Target, a luciferase-like domain-containing protein: MPVKFGLAFATAGPLADPDLFETLVTTAEEVGMESLWAVEHVVLPVGFQSKYPYSKDGRFPGGEKAAIPDPIVALSYAAGMTKKIRLATGIMILPQRNPLYVAKEWATLDVLSRGRAMMGIGIGWLKEEMEVVGVPFKQRAARAEESVQAIRSLWREEPEAFNGQFFNWEPLHSNPKPVQKPGVPIIVGGNVDGAARRAARVGDGFYPASGSLKTLPGLLDAMRDECAKIGRDPRDIELTTAAGQLDPGRVRQYEDIGASRLMINPPAYDAEGIKRGLNEFAESVLAKV

Starting minibinder, 94 residues: MAQSLSEKRLEEKAEEFFKKLEKNSKDDEEAKKLEKRLMKIFKNIEDDEGFFFVQYNFNTFIYELSRSGGSGSLSSIESFLDFLESLVSSSDDD

Predicted structure:
Amino acid sequence: MPVKFGLAFATAGPLADPDLFETLVTTAEEVGMESLWAVEHVVLPVGFQSKYPYSKDGRFPGGEKAAIPDPIVALSYAAGMTKKIRLATGIMILPQRNPLYVAKEWATLDVLSRGRAMMGIGIGWLKEEMEVVGVPFKQRAARAEESVQAIRSLWREEPEAFNGQFFNWEPLHSNPKPVQKPGVPIIVGGNVDGAARRAARVGDGFYPASGSLKTLPGLLDAMRDECAKIGRDPRDIELTTAAGQLDPGRVRQYEDIGASRLMINPPAYDAEGIKRGLNEFAESVLAKV
Amino acid sequence: MAQSLSEKRLEEKAEEFFKKLEKNSKDDEEAKKLEKRLMKIFKNIEDDEGFFFVQYNFNTFIYELSRSGGSGSLSSIESFLDFLESLVSSSDDD
């Protein structure tokens, strides 16, 4: 299978501007990008103390005032102006959301997009946000894994009761169902062994935020170890990673590790720069792999 | 390792920004010093994660400054470069 290419941070910051967003989205599809990936933070509390895990000094990129549109709403808008490009979160903070709403929203997006949704989930790092939402931070991993089970139950054709630690209900109808069977693909994000093991337990894919060829092998070892413990074939888990600078040789290096999708940033935040940058990527990378 | 097209475009944008900053600044020697520091940050990017986050944050910073109609203060640019340096990993991982 050829490696696929996705566009990270497709809805954040400058891309909250609808004109820039439309230019990015339509150009990305025209040049042959496979997917768009939205990010989520519902709030950024003033003066938060939690450390961002992907920078050495813990500072959050974009700062407390960053515009971060709701990912499901932004992706639904993109669905209306595209036909082929897949619509993903990288990531949605699953434990902060009610799984009844998540199941409905993603099934709806999948129907409206004719089967293009991919639900990327994480467990969150920003304690202050989760507490304001009303979810205990310590429960976030267990809530996320149970939420995946609850969401998949709601997507099955026949109503089921659900009896979990956090969610309990007698059988419920939730329609429409996803177009994709058995449901929207669920991709587990995170750049730690725990996230890799979670992808093995509950995911259809794994998305570590790192594009480092150094760190991926260790994460994949953790994922494979968990697969072995539960009797799962690790080849059933699709690997997506952030790649940064790409050329055909670099793509092959990631492919050799087992990556199925590589992520790039938006190349610019002006209409001309977006068009030029995505066409340059298509000519220099997409056309040659 | 050869310079990628993405890396060339990032450097070009930095050069355009600092050219404008030098034109509008009363202390063009300090502006040149900050440009040199930024180019060193770009050259010190050793992995894909570093490039991914540096590119995102630099492009966002430039957009936000142009949107506000300013070129920023030299102190605000210096603080931003401190942050970009925090995104260039690996020198402490050996």

The site was built mostly from target loops. The binder's third helix placed Phe52 among target Ala8, Phe9, Ala242, Gly244 and Met263 to Asn265, and Tyr63 against target Pro14, Leu20 and Tyr269. Its fourth helix followed the target loop from Ser55 to Pro61, while its N-terminal end met target Gln245 and Glu280. All structures and binding effects here were computed, not measured.

Round 1 made D48N+E49A, and this binder was predicted to bind more avidly than the starting design, so it became the parent. Binder Asp48 had formed a salt bridge with target Arg250 and a hydrogen bond with Tyr254. Asn48 gave those up and bonded to the backbone of target Gln245, still resting against Ala243 and Tyr254. Binder Ala49 sat against target Gly211 and Ser212, where glutamate had met Ser210. Neutral side chains may cost less to bury here, though neither mutation was tried alone.

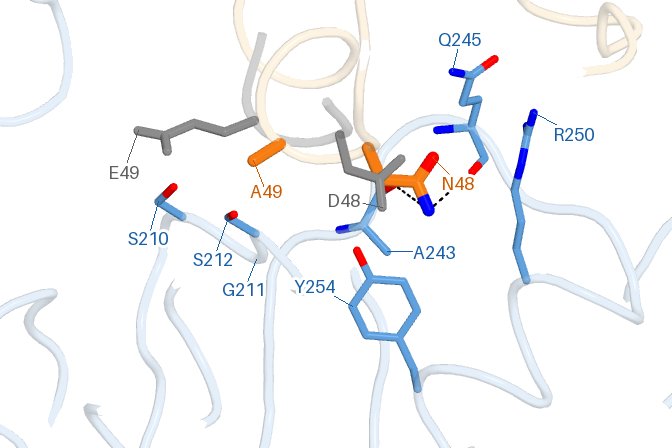
D48N+E49A, with old side chains gray, new ones orange and target residues blue, including Ser210, Ser212, Gln245, Arg250 and Tyr254. Only one of the repeated predictions is pictured each time, with dashes for its possible hydrogen bonds; some don't hold up in repeat predictions, and the text doesn't count them.

Round 2, E7K+F52K+L87F, underperformed the parent by a wide predicted margin and was dropped. The variant could not be placed reliably on the target. In the parent, Glu7 had leaned on target Gln245, Leu87 on target Ser55, and Phe52 had filled a largely nonpolar pocket. Burying a charged lysine there was the likeliest problem, but the other mutations could have contributed.

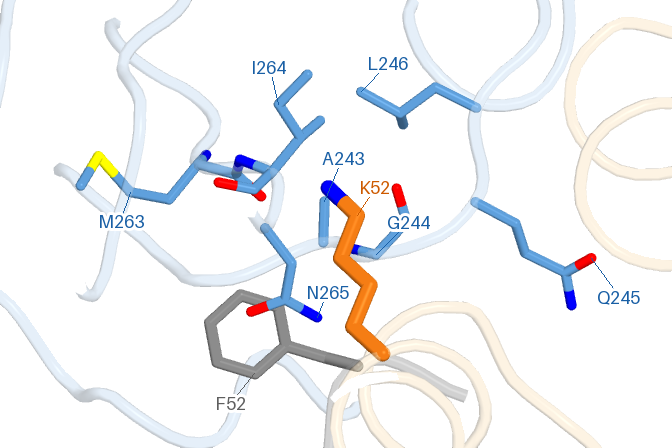
F52K laid onto the parent's pose, near target Ala243 to Leu246 and Met263 to Asn265.

In round 3, the S89F+S91Q variant was expected to bind about as tightly as the parent, which was kept. Binder residue 89 only grazed target Lys56 as either serine or phenylalanine, and Gln91 picked up just a faint touch of target Ser210 and Thr215. Neither larger side chain seemed to find much to hold.

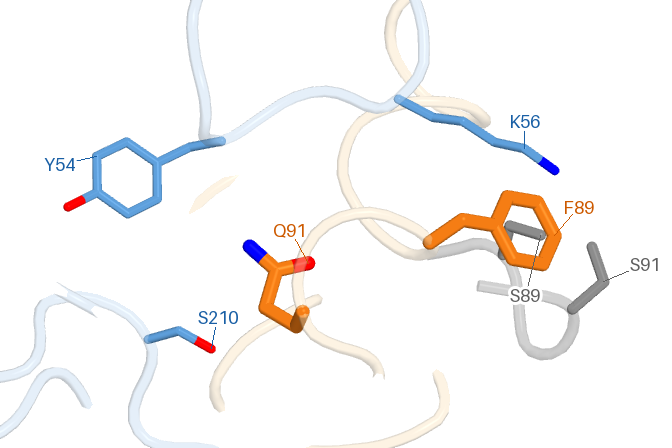
S89F+S91Q near target Tyr54, Lys56 and Ser210, with the parent laid onto the new pose.

Round 4 introduced Q55Y+D92L, predicted to bind far less avidly than the parent, and it was discarded. No dependable pose emerged. Binder Gln55 had hydrogen bonded to target Asn265, whereas Asp92 had no lasting contact. That made Q55Y the stronger suspect, since a bulky, rigid ring would struggle to reproduce the bond made by a flexible amide.

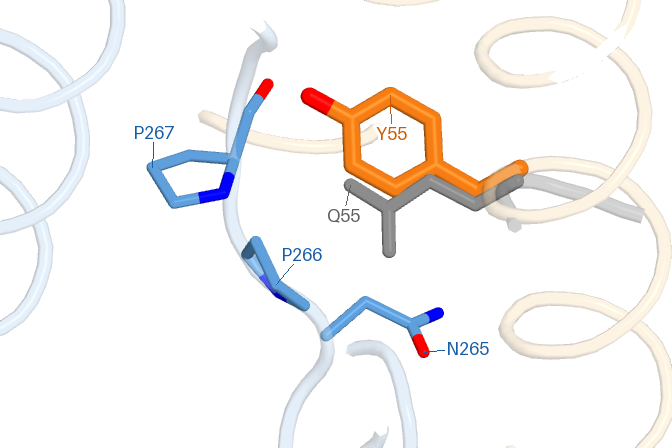
Q55Y superimposed on the parent's pose, beside target Asn265, Pro266 and Pro267.

With S4T+D94Q in round 5, the binder outbound the parent in the prediction and replaced it. Binder Thr4 kept serine's hydrogen bond to target Gln245 and also nestled against that residue, as threonine's extra methyl group allows. At the other terminus, Gln94 gained only a glancing contact with target Asn191. The threonine looked the more plausible contributor.

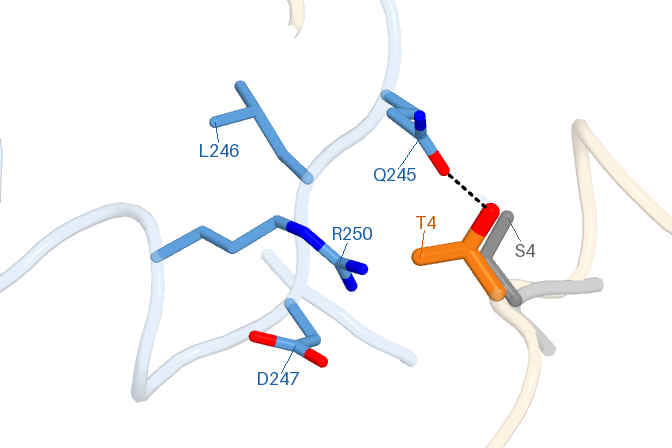
S4T beside target Gln245, Leu246, Asp247 and Arg250.

Round 6 gave the K13Q+D93A variant, which was expected to bind less tightly than the parent and was set aside. Binder Lys13 had brushed target Pro267 and Ala268, and Gln13 brushed Asp270 instead. Binder residue 93 had no stable contact either way. Elsewhere, binder Thr4 lost its hydrogen bond to target Gln245, and binder Asp47 lost both bonding and packing with target Ser212. The cost may have been indirect, since the mutated residues' own contacts explained little.

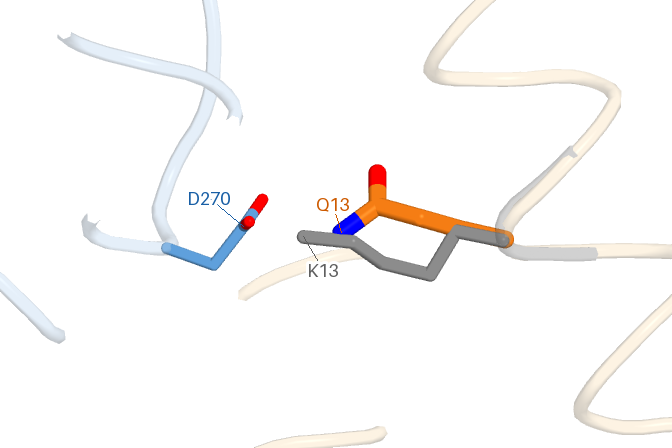
K13Q near target Asp270, with the parent laid onto the new pose.

Round 7 tried D47E+F52Y, computed to bind far less avidly than the parent, which stayed. The variant had no trustworthy placement. Binder Asp47 had hydrogen bonded to target Ser212, and Phe52 had combined its pocket contacts with a backbone hydrogen bond to target Asn265. Both mutations look conservative, but the pocket may have had no room or partner for a hydroxyl, and a longer acid may have overshot the serine.

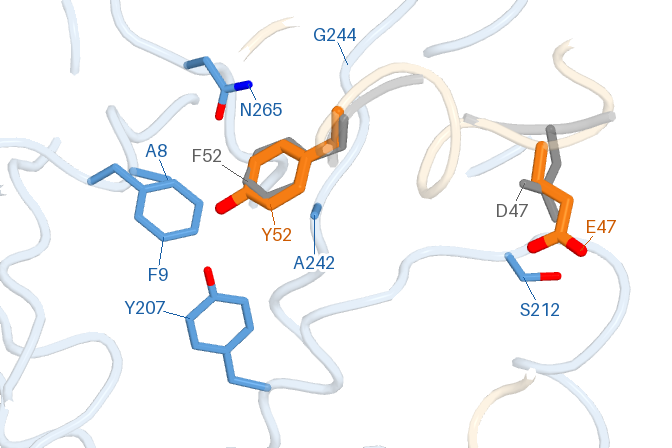
D47E+F52Y with target residues including Phe9, Tyr207, Ser212, Ala242 and Asn265.

In round 8, F52I+D93S+Q94A was modelled to underperform the parent severely and was not kept. Its binding position was also uncertain. Binder Asp93 and Gln94 had made little or no contact, which pointed to the loss of Phe52. Isoleucine is hydrophobic, but shorter and branched. Together with the lysine and tyrosine variants, this suggested that the pocket needed phenylalanine's shape as well as its nonpolar character, although every replacement came with other mutations.

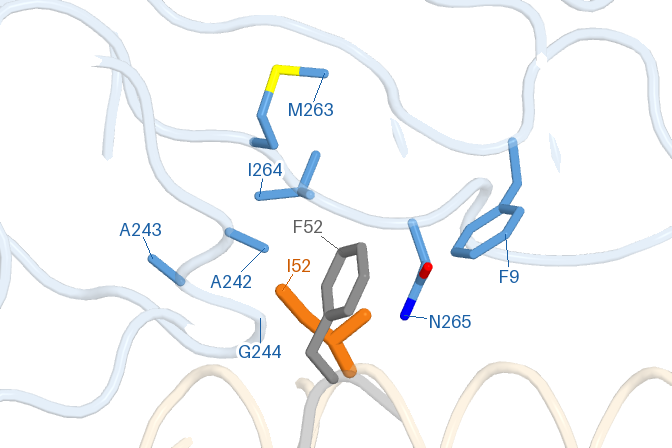
F52I laid onto the parent's pose, among target Phe9, Ala242 to Gly244 and Met263 to Asn265.

The round 9 variant, E7F+L87I+S90K, was expected to bind more tightly than the parent and was carried forward. Binder Lys90 lay along target Tyr54, Ser55 and Lys56, where serine had reached only Ser55. Binder Ile87 met target Ser55, which leucine no longer steadily touched in this parent. Binder Phe7 stayed against target Gln245 without glutamate's hydrogen bond, and Thr4 added contact with target Asp247. Fuller coverage of the loop, helped by lysine's long aliphatic stem, was a reasonable explanation.

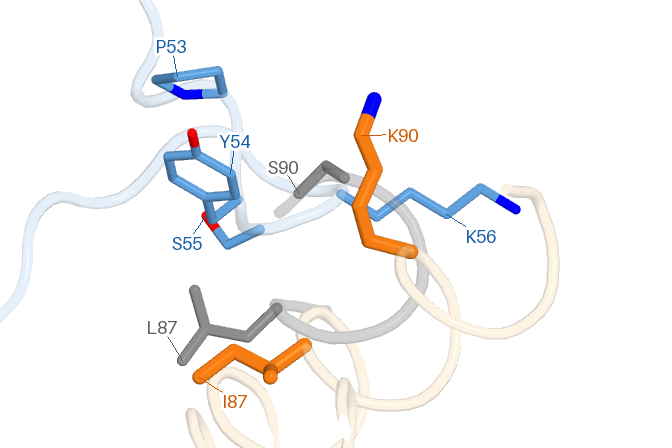
L87I+S90K along target Pro53 to Lys56, with the parent laid onto the new pose.

Round 10 made S6A+T60V, predicted to bind more avidly than the parent, and both mutations were adopted. Binder Thr60 had only skimmed target Tyr269, but Val60 settled against it. Trading a hydroxyl for a methyl keeps the shape and probably suited the aromatic neighbour better. Binder residue 6 stayed marginal near target Gln245. The gain came even though binder Phe7 and Asp47 loosened from target Gln245 and Ser212, respectively.

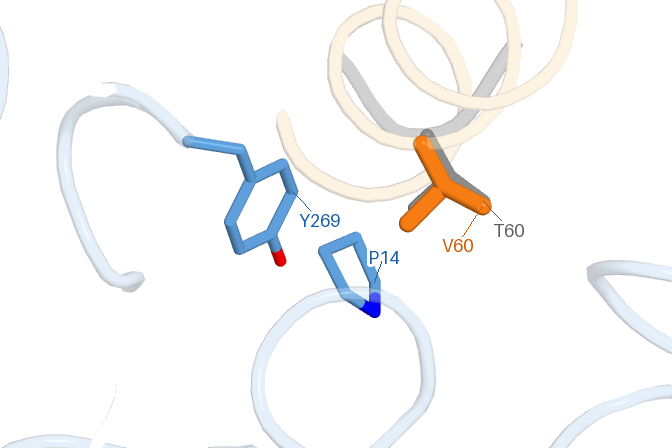
T60V beside target Pro14 and Tyr269.

Round 11, K13R+F53Y+I87V, roughly matched the parent in predicted binding and was not adopted. Binder Arg13 turned a faint contact into a hydrogen bond with the backbone of target Pro267. Binder Tyr53 kept target Tyr54 as a neighbour, added Phe9 and bonded to the Ala209 backbone, while Val87 touched target Ser55 as isoleucine had. The new hydrogen bonds may merely have repaid the cost of taking polar groups out of water.

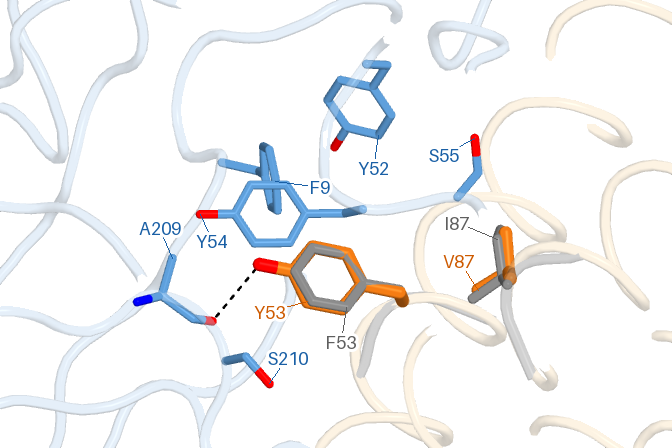
F53Y+I87V with target residues including Phe9, Tyr54, Ser55 and Ala209.

In round 12, the M1I+R9L+D47G variant was expected to bind much less tightly than the parent and was dropped. Binder Arg9 had formed a salt bridge with target Glu280, despite the like charge of Arg276 nearby, whereas Leu9 just rested on target Gly273. Binder Ile1 lost most of methionine's contact with target Arg250, and Gly47 lost a light touch on target Ser212. Binder Asn48 also lost its bonds to the backbone of target Ala243 and Gln245, and Phe7 took over from Thr4 in packing against that glutamine. The missing salt bridge could have been responsible, as could a flexible glycine just before the third helix.

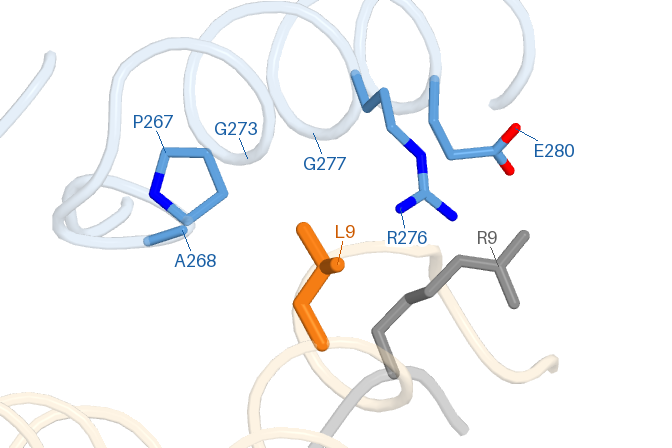
R9L near target residues including Gly273, Arg276 and Glu280.

Round 13 brought Q3K+E64Y+D92N, computed to bind more avidly than the parent, which it replaced. Binder Glu64 had made no steady contact, but Tyr64 lay against target Gly13 and Pro14. Aromatic rings often sit well on glycine and proline, so this was the likeliest source of the gain. Binder residue 3 stayed clear of the target, and residue 92 still only grazed target Lys214. Meanwhile, binder Lys13 bonded to the backbone of target Pro267, while Asn48 and Phe52 lost packing with target Gln245 and Ile264, respectively.

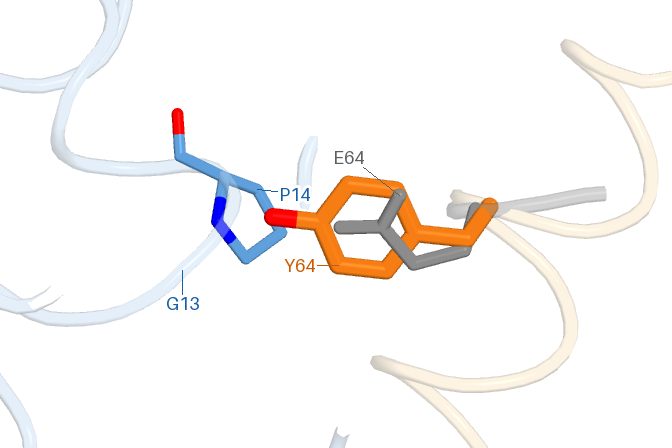
E64Y beside target Gly13 and Pro14.

With N59L+S86G in round 14, the binder about matched the parent in modelled binding, so the parent stayed. Binder Leu59 met target Tyr269 as asparagine had. Binder Gly86 kept the main-chain hydrogen bond to target Lys56, but lost serine's packing there and its contacts with Asp57. Binder Glu12 and Lys13 gained salt bridges to target Arg276 and Asp270, while binder Glu46 lost one to target Lys214. These and other shifts may have cancelled out.

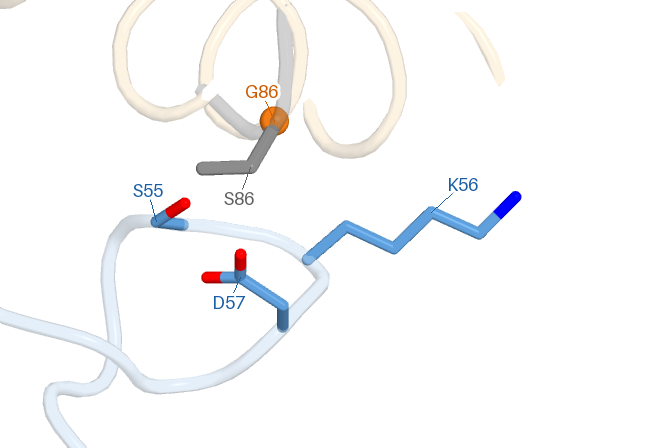
S86G next to target Ser55, Lys56 and Asp57.

The F7M+S79D variant of round 15 was expected to bind about as tightly as the parent and was not carried forward. Binder Asp79 replaced serine's side-chain hydrogen bond to target Arg59 with a salt bridge, keeping the backbone bond. Binder residue 7 remained at the fringe of target Gln245. Water competes strongly for charged groups, which may be why the ion pair offered no net advantage.

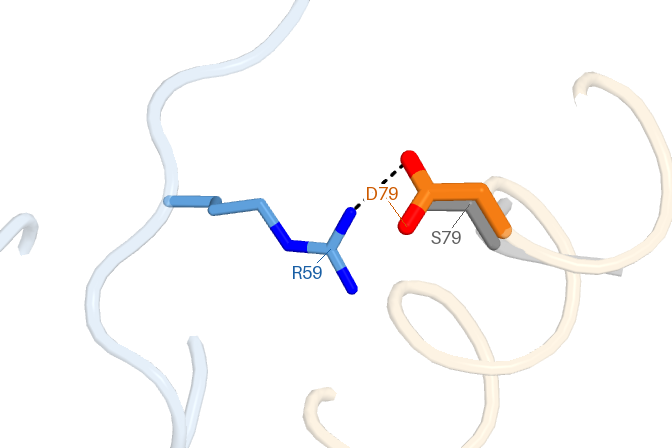
S79D beside target Arg59.

Round 16 tried E12R+K13Q+F53N, predicted to bind about as avidly as the parent, which was retained. Binder residue 12 exchanged a faint contact with target Arg276 for one with Glu280, and Gln13 preserved the bond to the backbone of target Pro267. Binder Asn53 lost phenylalanine's contact with target Tyr54. That ring seemed dispensable, although added packing of binder Ala6 and Phe52 with target Gln245 and Ile264 may have compensated.

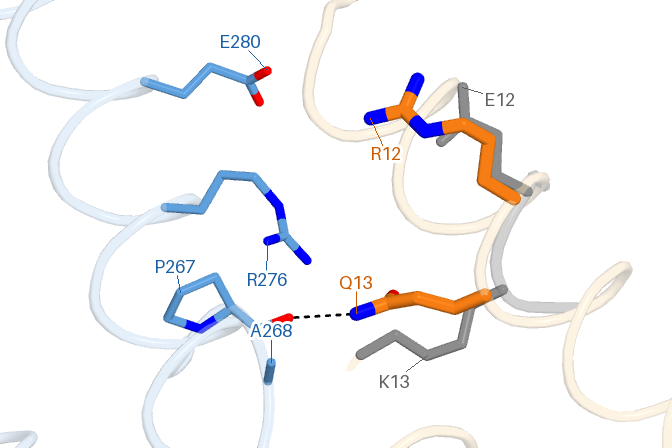
E12R+K13Q near target Pro267, Ala268, Arg276 and Glu280.

Round 17, K13Q+E35K+S89D, essentially matched the parent in computed binding and left it in place. Binder Gln13 again bonded to the backbone of target Pro267, and residue 35 stayed off the interface. Binder Asp89 remained against target Lys56 but lost serine's hydrogen bond, with no salt bridge in exchange. K13Q had now been tolerated twice, so the round 6 decline may have reflected D93A or that earlier parent.

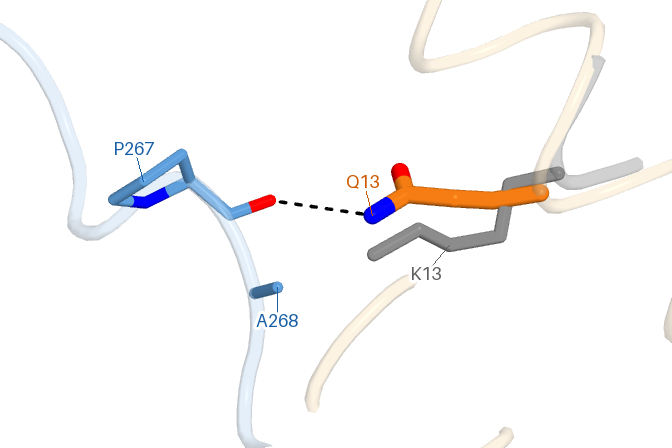
K13Q beside target Pro267 and Ala268.

The best design overall came from round 13. It carried Q3K+S4T+S6A+E7F+D48N+E49A+T60V+E64Y+L87I+S90K+D92N+D94Q and was predicted to bind far better than the start, with a confidently modelled interface.

Its sequence: MAKTLAFKRLEEKAEEFFKKLEKNSKDDEEAKKLEKRLMKIFKNIEDNAGFFFVQYNFNVFIYYLSRSGGSGSLSSIESFLDFLESIVSKSNDQ

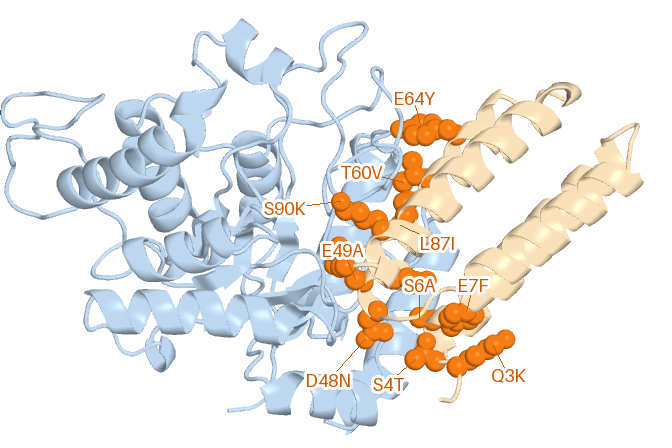
The whole final complex, with the target pale blue, the binder pale orange and side chains that differ from the start as orange spheres.

For this target, the predictions favored an interface carried by the binder's third helix: phenylalanine at 52 in the nonpolar pocket, glutamine at 55 bonding to target Asn265, and neutral asparagine and alanine at 48 and 49. Farther along, they favored valine at 60 and tyrosines at 63 and 64 over the target's Pro14 and Tyr269 patch. On the flanks, the preferred binder had Thr4 against target Gln245, Arg9 paired with target Glu280, and Ile87 and Lys90 covering the loop around target Ser55. Since mutations came in groups, these individual preferences remain inferences.

The predictions disfavored variants that replaced binder Phe52, put a bulky ring at 55, or changed Arg9 or Asp47. Binder Asp93 also deserves caution, as both variants lacking it fared worse and it formed a salt bridge with target Lys56 in the best design. Extra hydrogen bonds or ion pairs at binder positions 13, 53 and 79 brought no clear benefit of their own. Predicted gains mostly came with added snug packing around an intact Phe52.